# Side-chain changes in a nanobody modelled against a bacterial GIY-YIG domain protein

An arginine on a helix of the target, a bacterial GIY-YIG domain-containing protein, stood out in the modelled site: it hydrogen-bonded to the backbone of a nanobody loop while lying close to one of the nanobody's own arginines. All structures here were computed, and every verdict on binding is a prediction drawn from them rather than a measurement.

Target sequence: MAEQSWVVYLLKCGDNTLYCGVTNDLDRRLRQHNGEIKGGAKYTQARRPCELVYQEGCEDKSSAMKREYNLKQLSRIQKERLFERGA

Starting nanobody: QVQLQESGGGLVQAGGSLTLSCAVSGLDVEYFAMGWFRQAPGKEREFVAAIRPLGDTTYYTDSVKGRFTISRDNAKNTVFLQMNSLKPEDTAVYYCAASKKGRVIYYSDESEYAYWGQGTQVTVSS

A model of the two together, with the target as the first chain:
């Protein structure tokens, strides 16, 4: 069943920077980030197109926000290892 | 090429303890969700425990909470399942698994895992 309806995700944006966010509807949120519908974030609007590279389930919004904070503290290299195959 | 190799299974009396190990090559266990599943004779494989990528958050099926502990040693690229207070109902082949790259939504769902070991037998006698 859908115990993890919230996700933490990473986008790789057009300027090759990474954006970390949380949502309970990833498909709609990606469309917002890339301007297909209203509601994007200032950061990603300036850096389109943004590609989903990582997603991880969380039990609820609070858990997702805590995980988002932890992921934002990671180095670029650590974030890349989540979605690029490690040697 | 990714390989997962379980060890540490065996025969143990009820109330006893065992530690399972999963040695991994070809991927870095720190950056994947790692899980343990088990399959008893005549039953479908079921979720036991998982640990999230880059972190210490763990997930357990209800029947093992408080008795089993999943952990990993990133330096040795090895995942562990400490099993305490074993019951005959814990008798099964135990499988180590690693998530798909870049995605793990439901830790208890087999379909989230792309890499599997061959399994190790745990038999708990009364």
């Amino acid at each position: 069943m859908a115990e993890q309806s919230w996700v933490v995700y990473l986008l790789k944006c057009g300027d090759n920077t990474l954006y970390c966010g949380v949502t309970n509807d990833l498909d709609r949120r990606l469309r917002q980030h890339n301007g297909e519908i209203k509601g994007g974030a200032k950061y990603t609007q300036a850096r389109r197109p943004c590609e989903l590279v990582y997603q991880e389930g969380c039990e609820d919004k609070s858990s997702a926000m805590k995980r988002e904070y932890n992921l934002k503290q990671l180095s670029r290299i650590q974030k890349e290892r989540l979605f690029e195959r490690g040697a | 090429q990714v390989q997962l190799q379980e060890s540490g299974g065996g025969l143990v009396q009820a109330g006893g303890s065992l530690t399972l190990s999963c040695a991994v090559s070809g991927l870095d266990v720190e950056y994947f969700a790692m899980g343990w599943f088990r399959q008893a004779p005549g039953k479908e494989r079921e979720f036991v425990a998982a640990i999230r990528p880059l972190g210490d958050t763990t997930y357990y099926t209800d029947s093992v909470k408080g008795r089993f502990t999943i952990s990993r040693d990133n330096a040795k690229n090895t995942v562990f399942l400490q099993m305490n207070s074993l019951k005959p109902e814990d008798t099964a082949v135990y499988y180590c698994a690693a998530s798909k790259k870049g995605r793990v939504i439901y830790y208890s769902d087999e379909s989230e895992y792309a890499y599997w070991g061959q399994g190790t037998q745990v038999t708990v006698s009364s």

Residues are numbered sequentially along each chain, not by an antibody scheme, and belong to the nanobody unless assigned to the target. The helical arginine, target R67, met CDR2 at R52, P53 and L54. CDR3 paired its backbone with the target strand running from Q55 to G57, while Y31 of CDR1 rested on target Q78, R81 and L82. Each candidate was built on the baseline, meaning the best design so far, and compared with it.

## Y59→H/G102→K

The Y59→H/G102→K candidate was expected to bind far more weakly than the starting design. In CDR2, Y59 had only grazed the target, whereas histidine hydrogen-bonded to target E59. In CDR3, K102 kept the glycine's backbone bond to target Q55 and added contact with target F83, although K101 lost target E84. These mostly added contacts did not explain the decline, and neither change was carried forward.

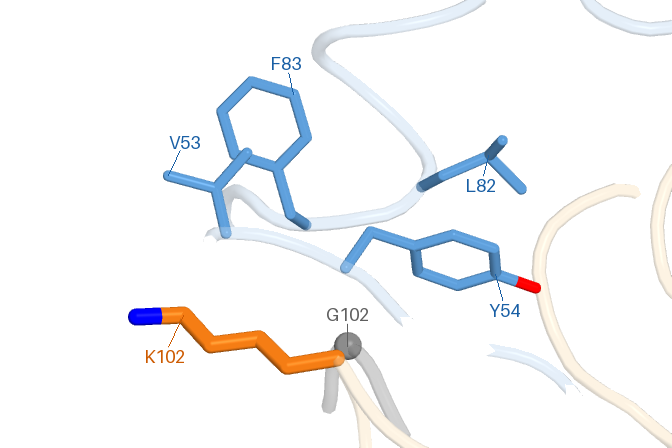
G102→K beside target V53, Y54, L82 and F83, with the old side chain gray, the new one orange and target residues blue. Dashes in these pictures mark polar contacts in a single prediction; the text follows the consensus of the predictions, so the two can differ.

## K101→E

K101→E was evaluated for its effect on binding, and the prediction was favorable. The CDR3 lysine had lain against target F83 and E84; glutamate instead formed a salt bridge with target R85, against which V2, L27 and F32 also settled. Reversing the charge probably suited the nearby arginine and helped gather these side chains around it. This candidate became the baseline.

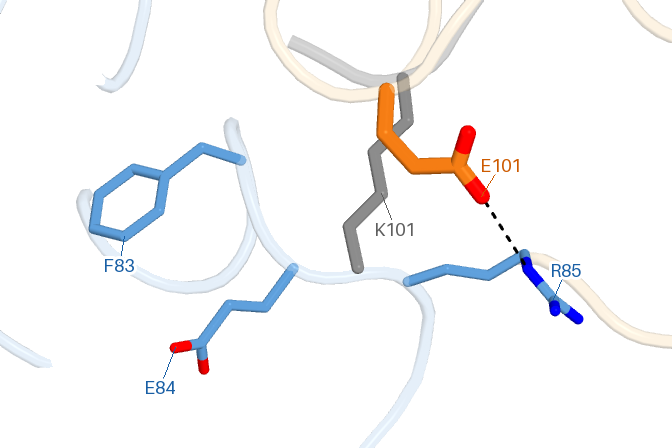
K101→E with target F83, E84 and R85.

## P53→R/Y106→F

The P53→R/Y106→F candidate was predicted to lose much of its affinity, and no reliable pose emerged. P53 had bonded through its backbone to target R67, while Y106 in CDR3 had touched target E3 and Q4. Replacing a rigid proline with a long cation near R67 may have disturbed CDR2, but the two changes were not separated.

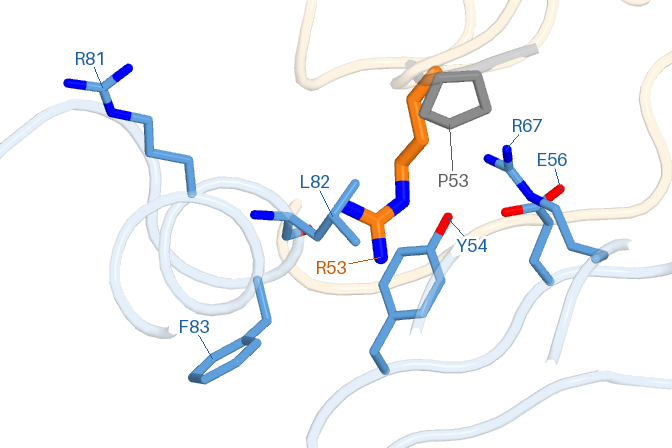
P53→R, laid onto the earlier design's pose, with target E56, R67, R81 and L82.

## G102→I/Y107→K

G102→I/Y107→K gave a far worse predicted binder that could not be placed confidently on the target. The baseline's G102 had made backbone hydrogen bonds with target Q55 and L82, and Y107, also in CDR3, had bonded to target E56. A branched side chain may have been hard to fit at the glycine, though losing the tyrosine could equally have been responsible.

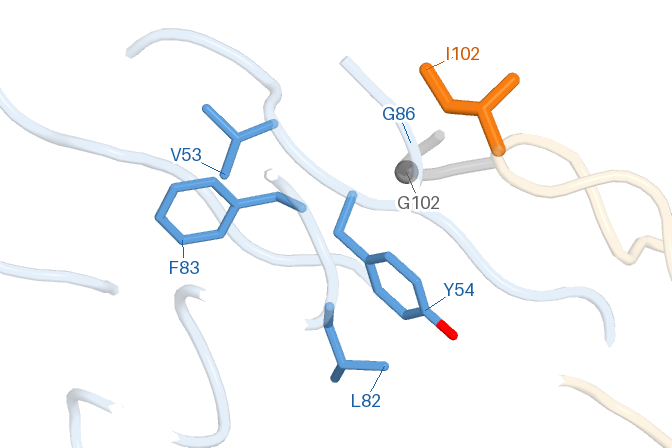
G102→I with target V53, Y54, L82 and F83.

## Y115→A

The main point about Y115→A was that it greatly weakened the predicted interaction. This CDR3 tyrosine had only brushed target R85, yet with alanine that contact faded, and V2 and L27 also left the arginine. The ring therefore seemed to support the residues around R85, a larger role than its own light contact suggested.

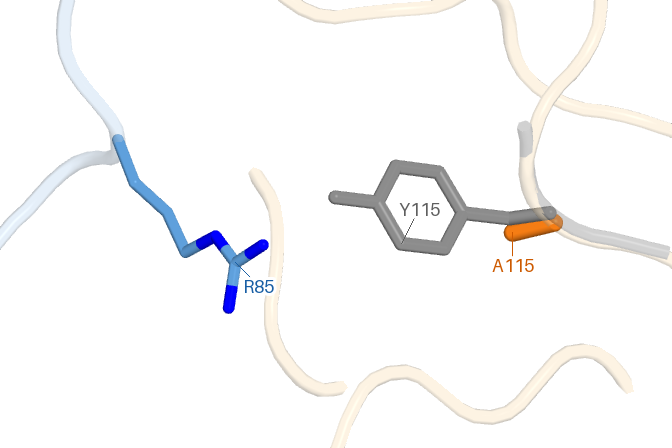
Y115→A with target R85.

## L54→Q/Y107→V

The L54→Q/Y107→V candidate was expected to bind much less tightly, and its position on the target was uncertain. L54 had covered target L74 and L82, a nonpolar patch probably less suited to glutamine. Valine at 107 could not reproduce the tyrosine's hydrogen bond to target E56, so either change might have accounted for the result.

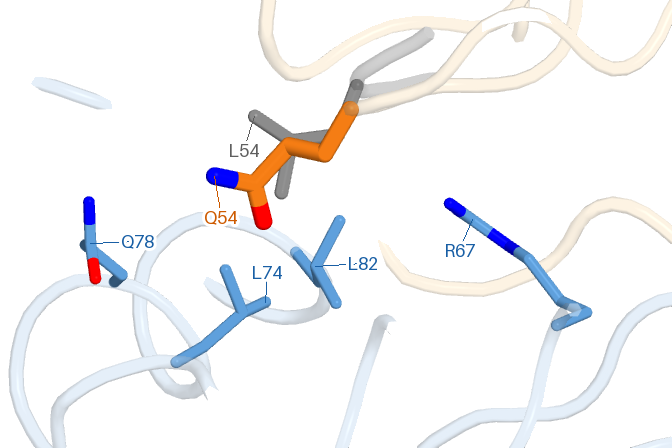
L54→Q with target R67, L74, Q78 and L82.

## L27→F/V104→L

When L27→F/V104→L was assessed, the predicted effect on binding was strongly unfavorable. Phenylalanine in CDR1 lost the leucine's contact with target R85. L104 retained the backbone pairing with target Q55 and G57, but its neighbors R103, I105 and Y107 lost contacts with target Q55, V7 and E56, respectively. Extra bulk may have unsettled either region, and a new salt bridge from D28 to target R81 did not compensate.

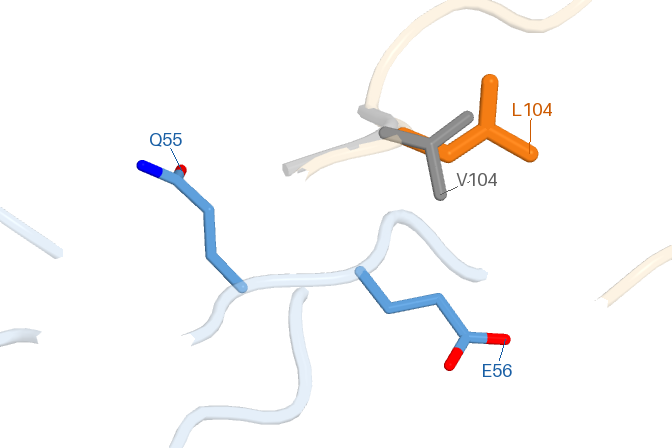
V104→L with target Q55 and E56.

## R52→Y

The R52→Y candidate was computed to suffer a large loss of affinity. Tyrosine removed the like-charge pairing with target R67, packed against target E56, G57 and R67, and hydrogen-bonded to the G57 backbone. Farther away, however, V2 and L27 left target R85, and Y31 left target L82. The arginine may have helped position the whole nanobody, perhaps through attraction to target E56, its salt-bridge partner in the starting model.

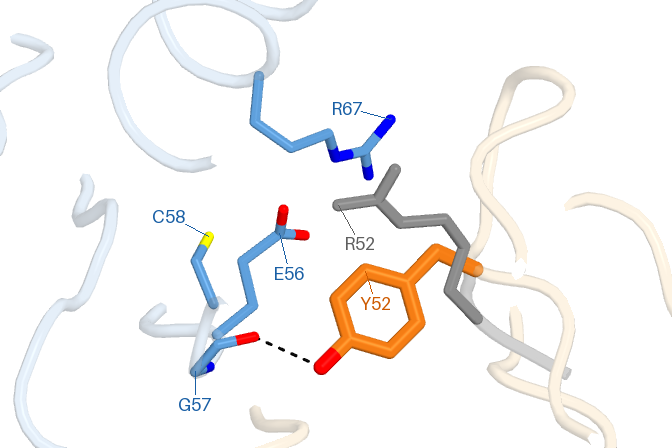
R52→Y with target E56, G57, C58 and R67.

## R52→P/S108→V

R52→P/S108→V yielded a much poorer binder in the model, with a shifted pose. Proline still touched target R67, and valine in CDR3 reached target M1, which serine had not steadily contacted. V2 and L27 again lost target R85, while Y31 lost target Q78. The resemblance to R52→Y suggested a positioning role for the arginine, although S108→V may have contributed.

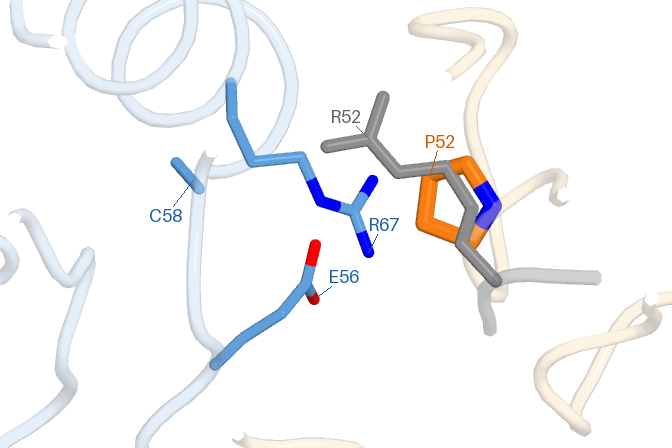
R52→P with target E56, C58 and R67.

## F32→I

The essential result for F32→I was a weaker predicted interaction. The CDR1 phenylalanine had lain against target R85, but isoleucine made no lasting target contact. E101 lost its salt bridge to R85, V2 lost its packing there, and Y107 no longer bonded to target E56. A flat ring probably supported this region better than a branched aliphatic group, so F32 stayed.

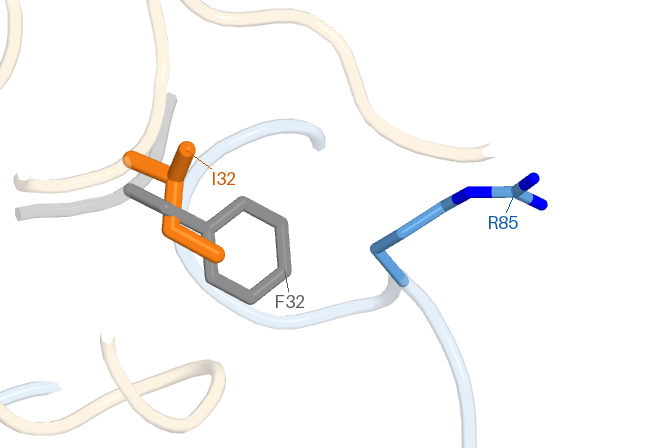
F32→I with target R85.

## F32→Y/L54→V

The F32→Y/L54→V candidate was expected to bind more tightly than the baseline. Tyrosine preserved the aromatic ring but touched target R85 only lightly. Valine kept the backbone bond to target R67 while giving up the leucine's packing on target L74 and L82, and I105 lost target V7. These thinner contacts did not explain the gain, and neither change could be credited alone. Both joined K101→E in the new baseline.

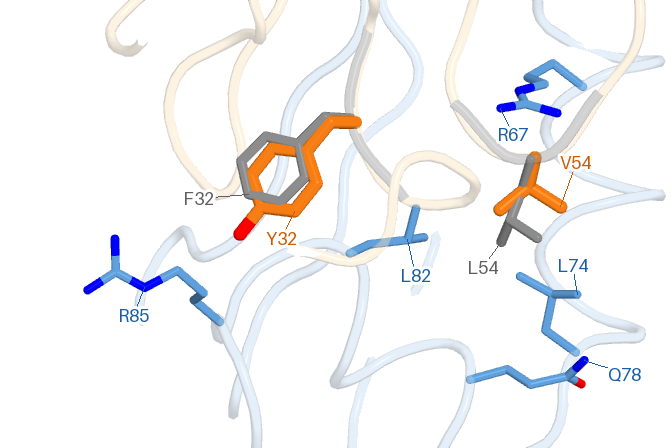
F32→Y/L54→V with target R67, L74, Q78, L82 and R85.

## G26→R/P53→R

Evaluation of G26→R/P53→R returned a strongly unfavorable binding prediction and no dependable pose. G26 in CDR1 had skimmed target R85, and the P53 backbone had bonded to target R67. Each change thus put a positive charge near a target arginine, making repulsion plausible, although the loss of glycine's flexibility or proline's rigidity could also have mattered.

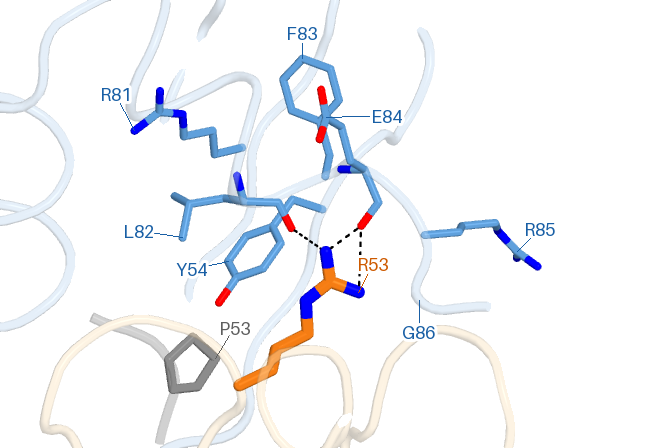
P53→R with target Y54, R81, L82 and F83.

## P53→L/G102→P

The P53→L/G102→P candidate was predicted to lose affinity sharply, and the model could not settle on a complex. Proline lacks the backbone NH that glycine could offer in pairing with target Q55 and L82. Leucine, meanwhile, removed the ring constraint at the position that bonded to target R67. Either backbone contact could have been compromised without any change in charge.

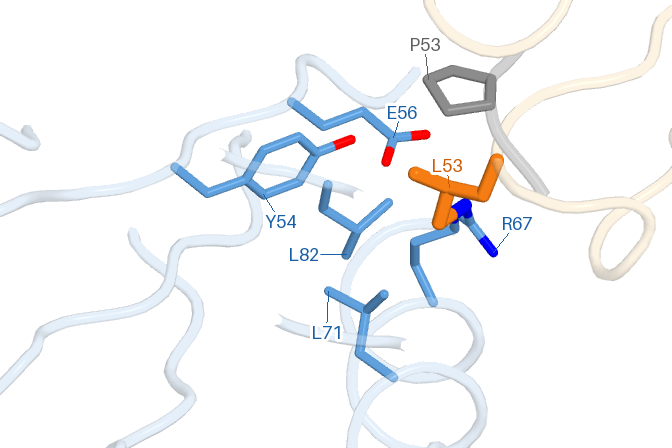
P53→L with target Y54, E56, R67, L71 and L82.

## Y107→V

Y107→V alone made a far worse predicted binder. In this baseline the tyrosine had rested on target Q4, whereas valine found no stable partner. R52 moved from target R67 toward target E56 and G57, and L27 lost target R85. The large ring appeared to maintain the arrangement of the loops, which might also help explain the earlier candidates that replaced it.

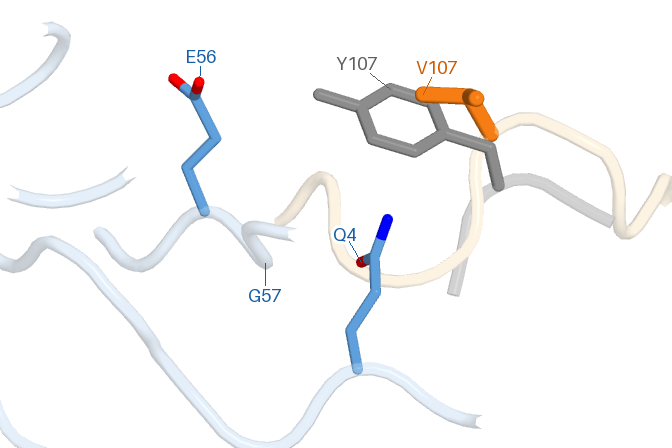
Y107→V with target Q4, E56 and G57.

## I105→V/Y106→R

What mattered about I105→V/Y106→R was that it strengthened the predicted interaction. At 106, arginine exchanged the tyrosine's packing on target Q4 for a salt bridge with target E3. The smaller V105 stayed on target Q55 but released target E56, which V104 now touched, and E101 gained target F83. Charge complementarity at the target's N-terminus was a plausible cause, though the changes were not tested separately. Both entered the baseline.

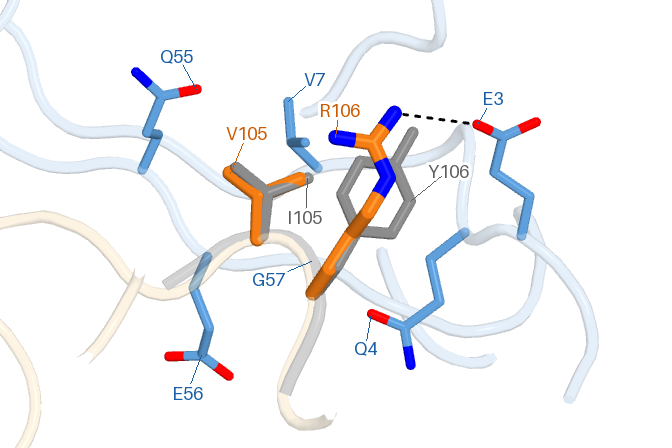
I105→V/Y106→R with target E3, Q4, V7, Q55, E56 and G57.

## P53→E/Y107→L

The P53→E/Y107→L candidate was expected to bind far more weakly, and no trustworthy pose was found. Glutamate might have complemented target R67, but it displaced the proline whose backbone bonded there. Leucine removed a ring that had lightly touched target Q4, E56 and G57. Since replacing Y107 had already been costly by itself, the glutamate's share remained unknown.

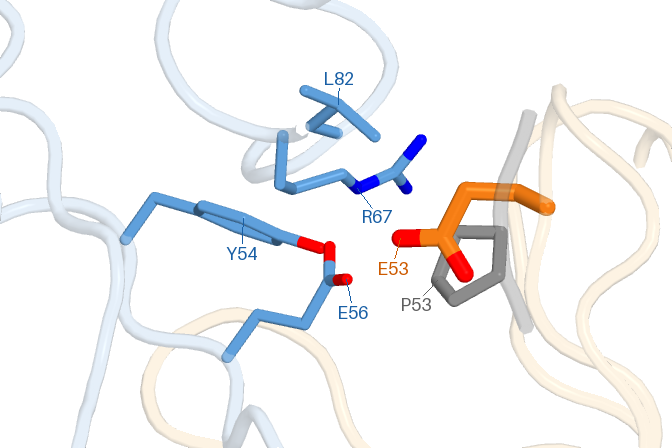
P53→E, laid onto the earlier design's pose, with target Y54, E56, R67 and L82.

## L27→Y

L27→Y was examined for its effect on binding, and the computed verdict was unfavorable. Tyrosine lay against target R85 as leucine had, but E101 lost target F83. Together with the candidate carrying L27→F, this suggested that an aromatic ring fitted here less well than leucine, although the contacts offered only a partial explanation. L27 was retained.

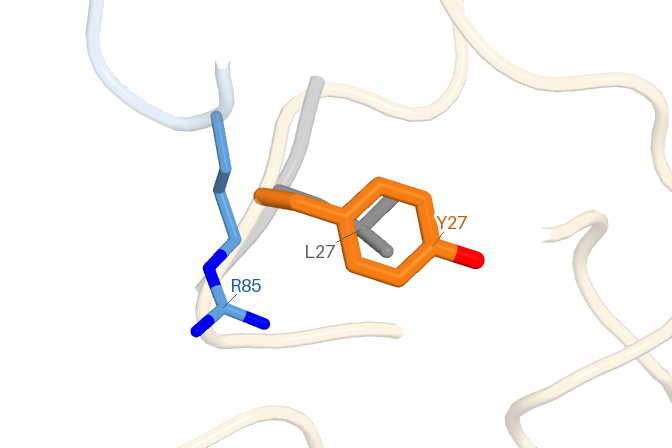
L27→Y with target R85.

## The resulting design and the target's preferences

The best design carried F32→Y/L54→V/K101→E/I105→V/Y106→R. It had a confidently modelled interface and was predicted to bind far better than the starting nanobody.

Final nanobody: QVQLQESGGGLVQAGGSLTLSCAVSGLDVEYYAMGWFRQAPGKEREFVAAIRPVGDTTYYTDSVKGRFTISRDNAKNTVFLQMNSLKPEDTAVYYCAASKEGRVVRYSDESEYAYWGQGTQVTVSS

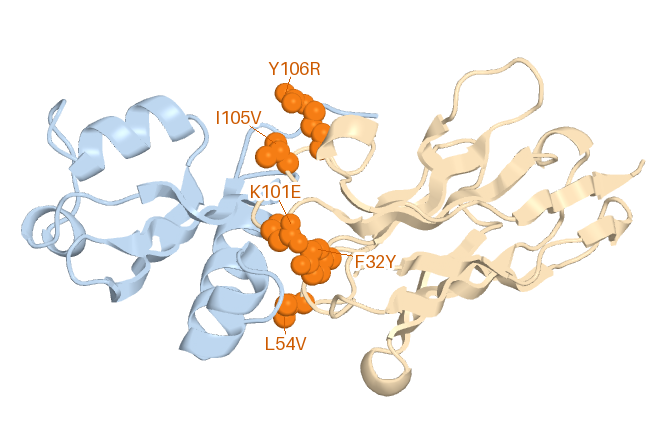
The whole final complex, with the target pale blue, the nanobody pale orange and the side chains that differ from the start as orange spheres.

The predictions favored a CDR3 whose backbone paired with target Q55, G57 and L82, using glycine at 102 and valine at 104, with tyrosine at 107 as apparent support. Valine at 105 and arginine at 106, facing target E3, were favored as a pair. At target R67, the preferred CDR2 kept R52, which bridged to target E56 in the final model, followed by proline and a small nonpolar residue at 54. Y31 covered target Q78, R81 and L82 but was never varied.

Around target R85, the predictions favored glutamate over lysine at 101, leucine at 27, an aromatic ring at 32 and tyrosine at 115, alongside V2. The glutamate's salt bridge was absent from the final model, where it packed on target F83 and R85 while Y115 hydrogen-bonded to R85.

The changes most clearly disfavored were replacing R52 with tyrosine, removing the rings at 32, 107 or 115, and enlarging L27. Every candidate that replaced P53 or G102 also fared far worse in the predictions, though always with a second change present, so the case for keeping those two residues was consistent but indirect.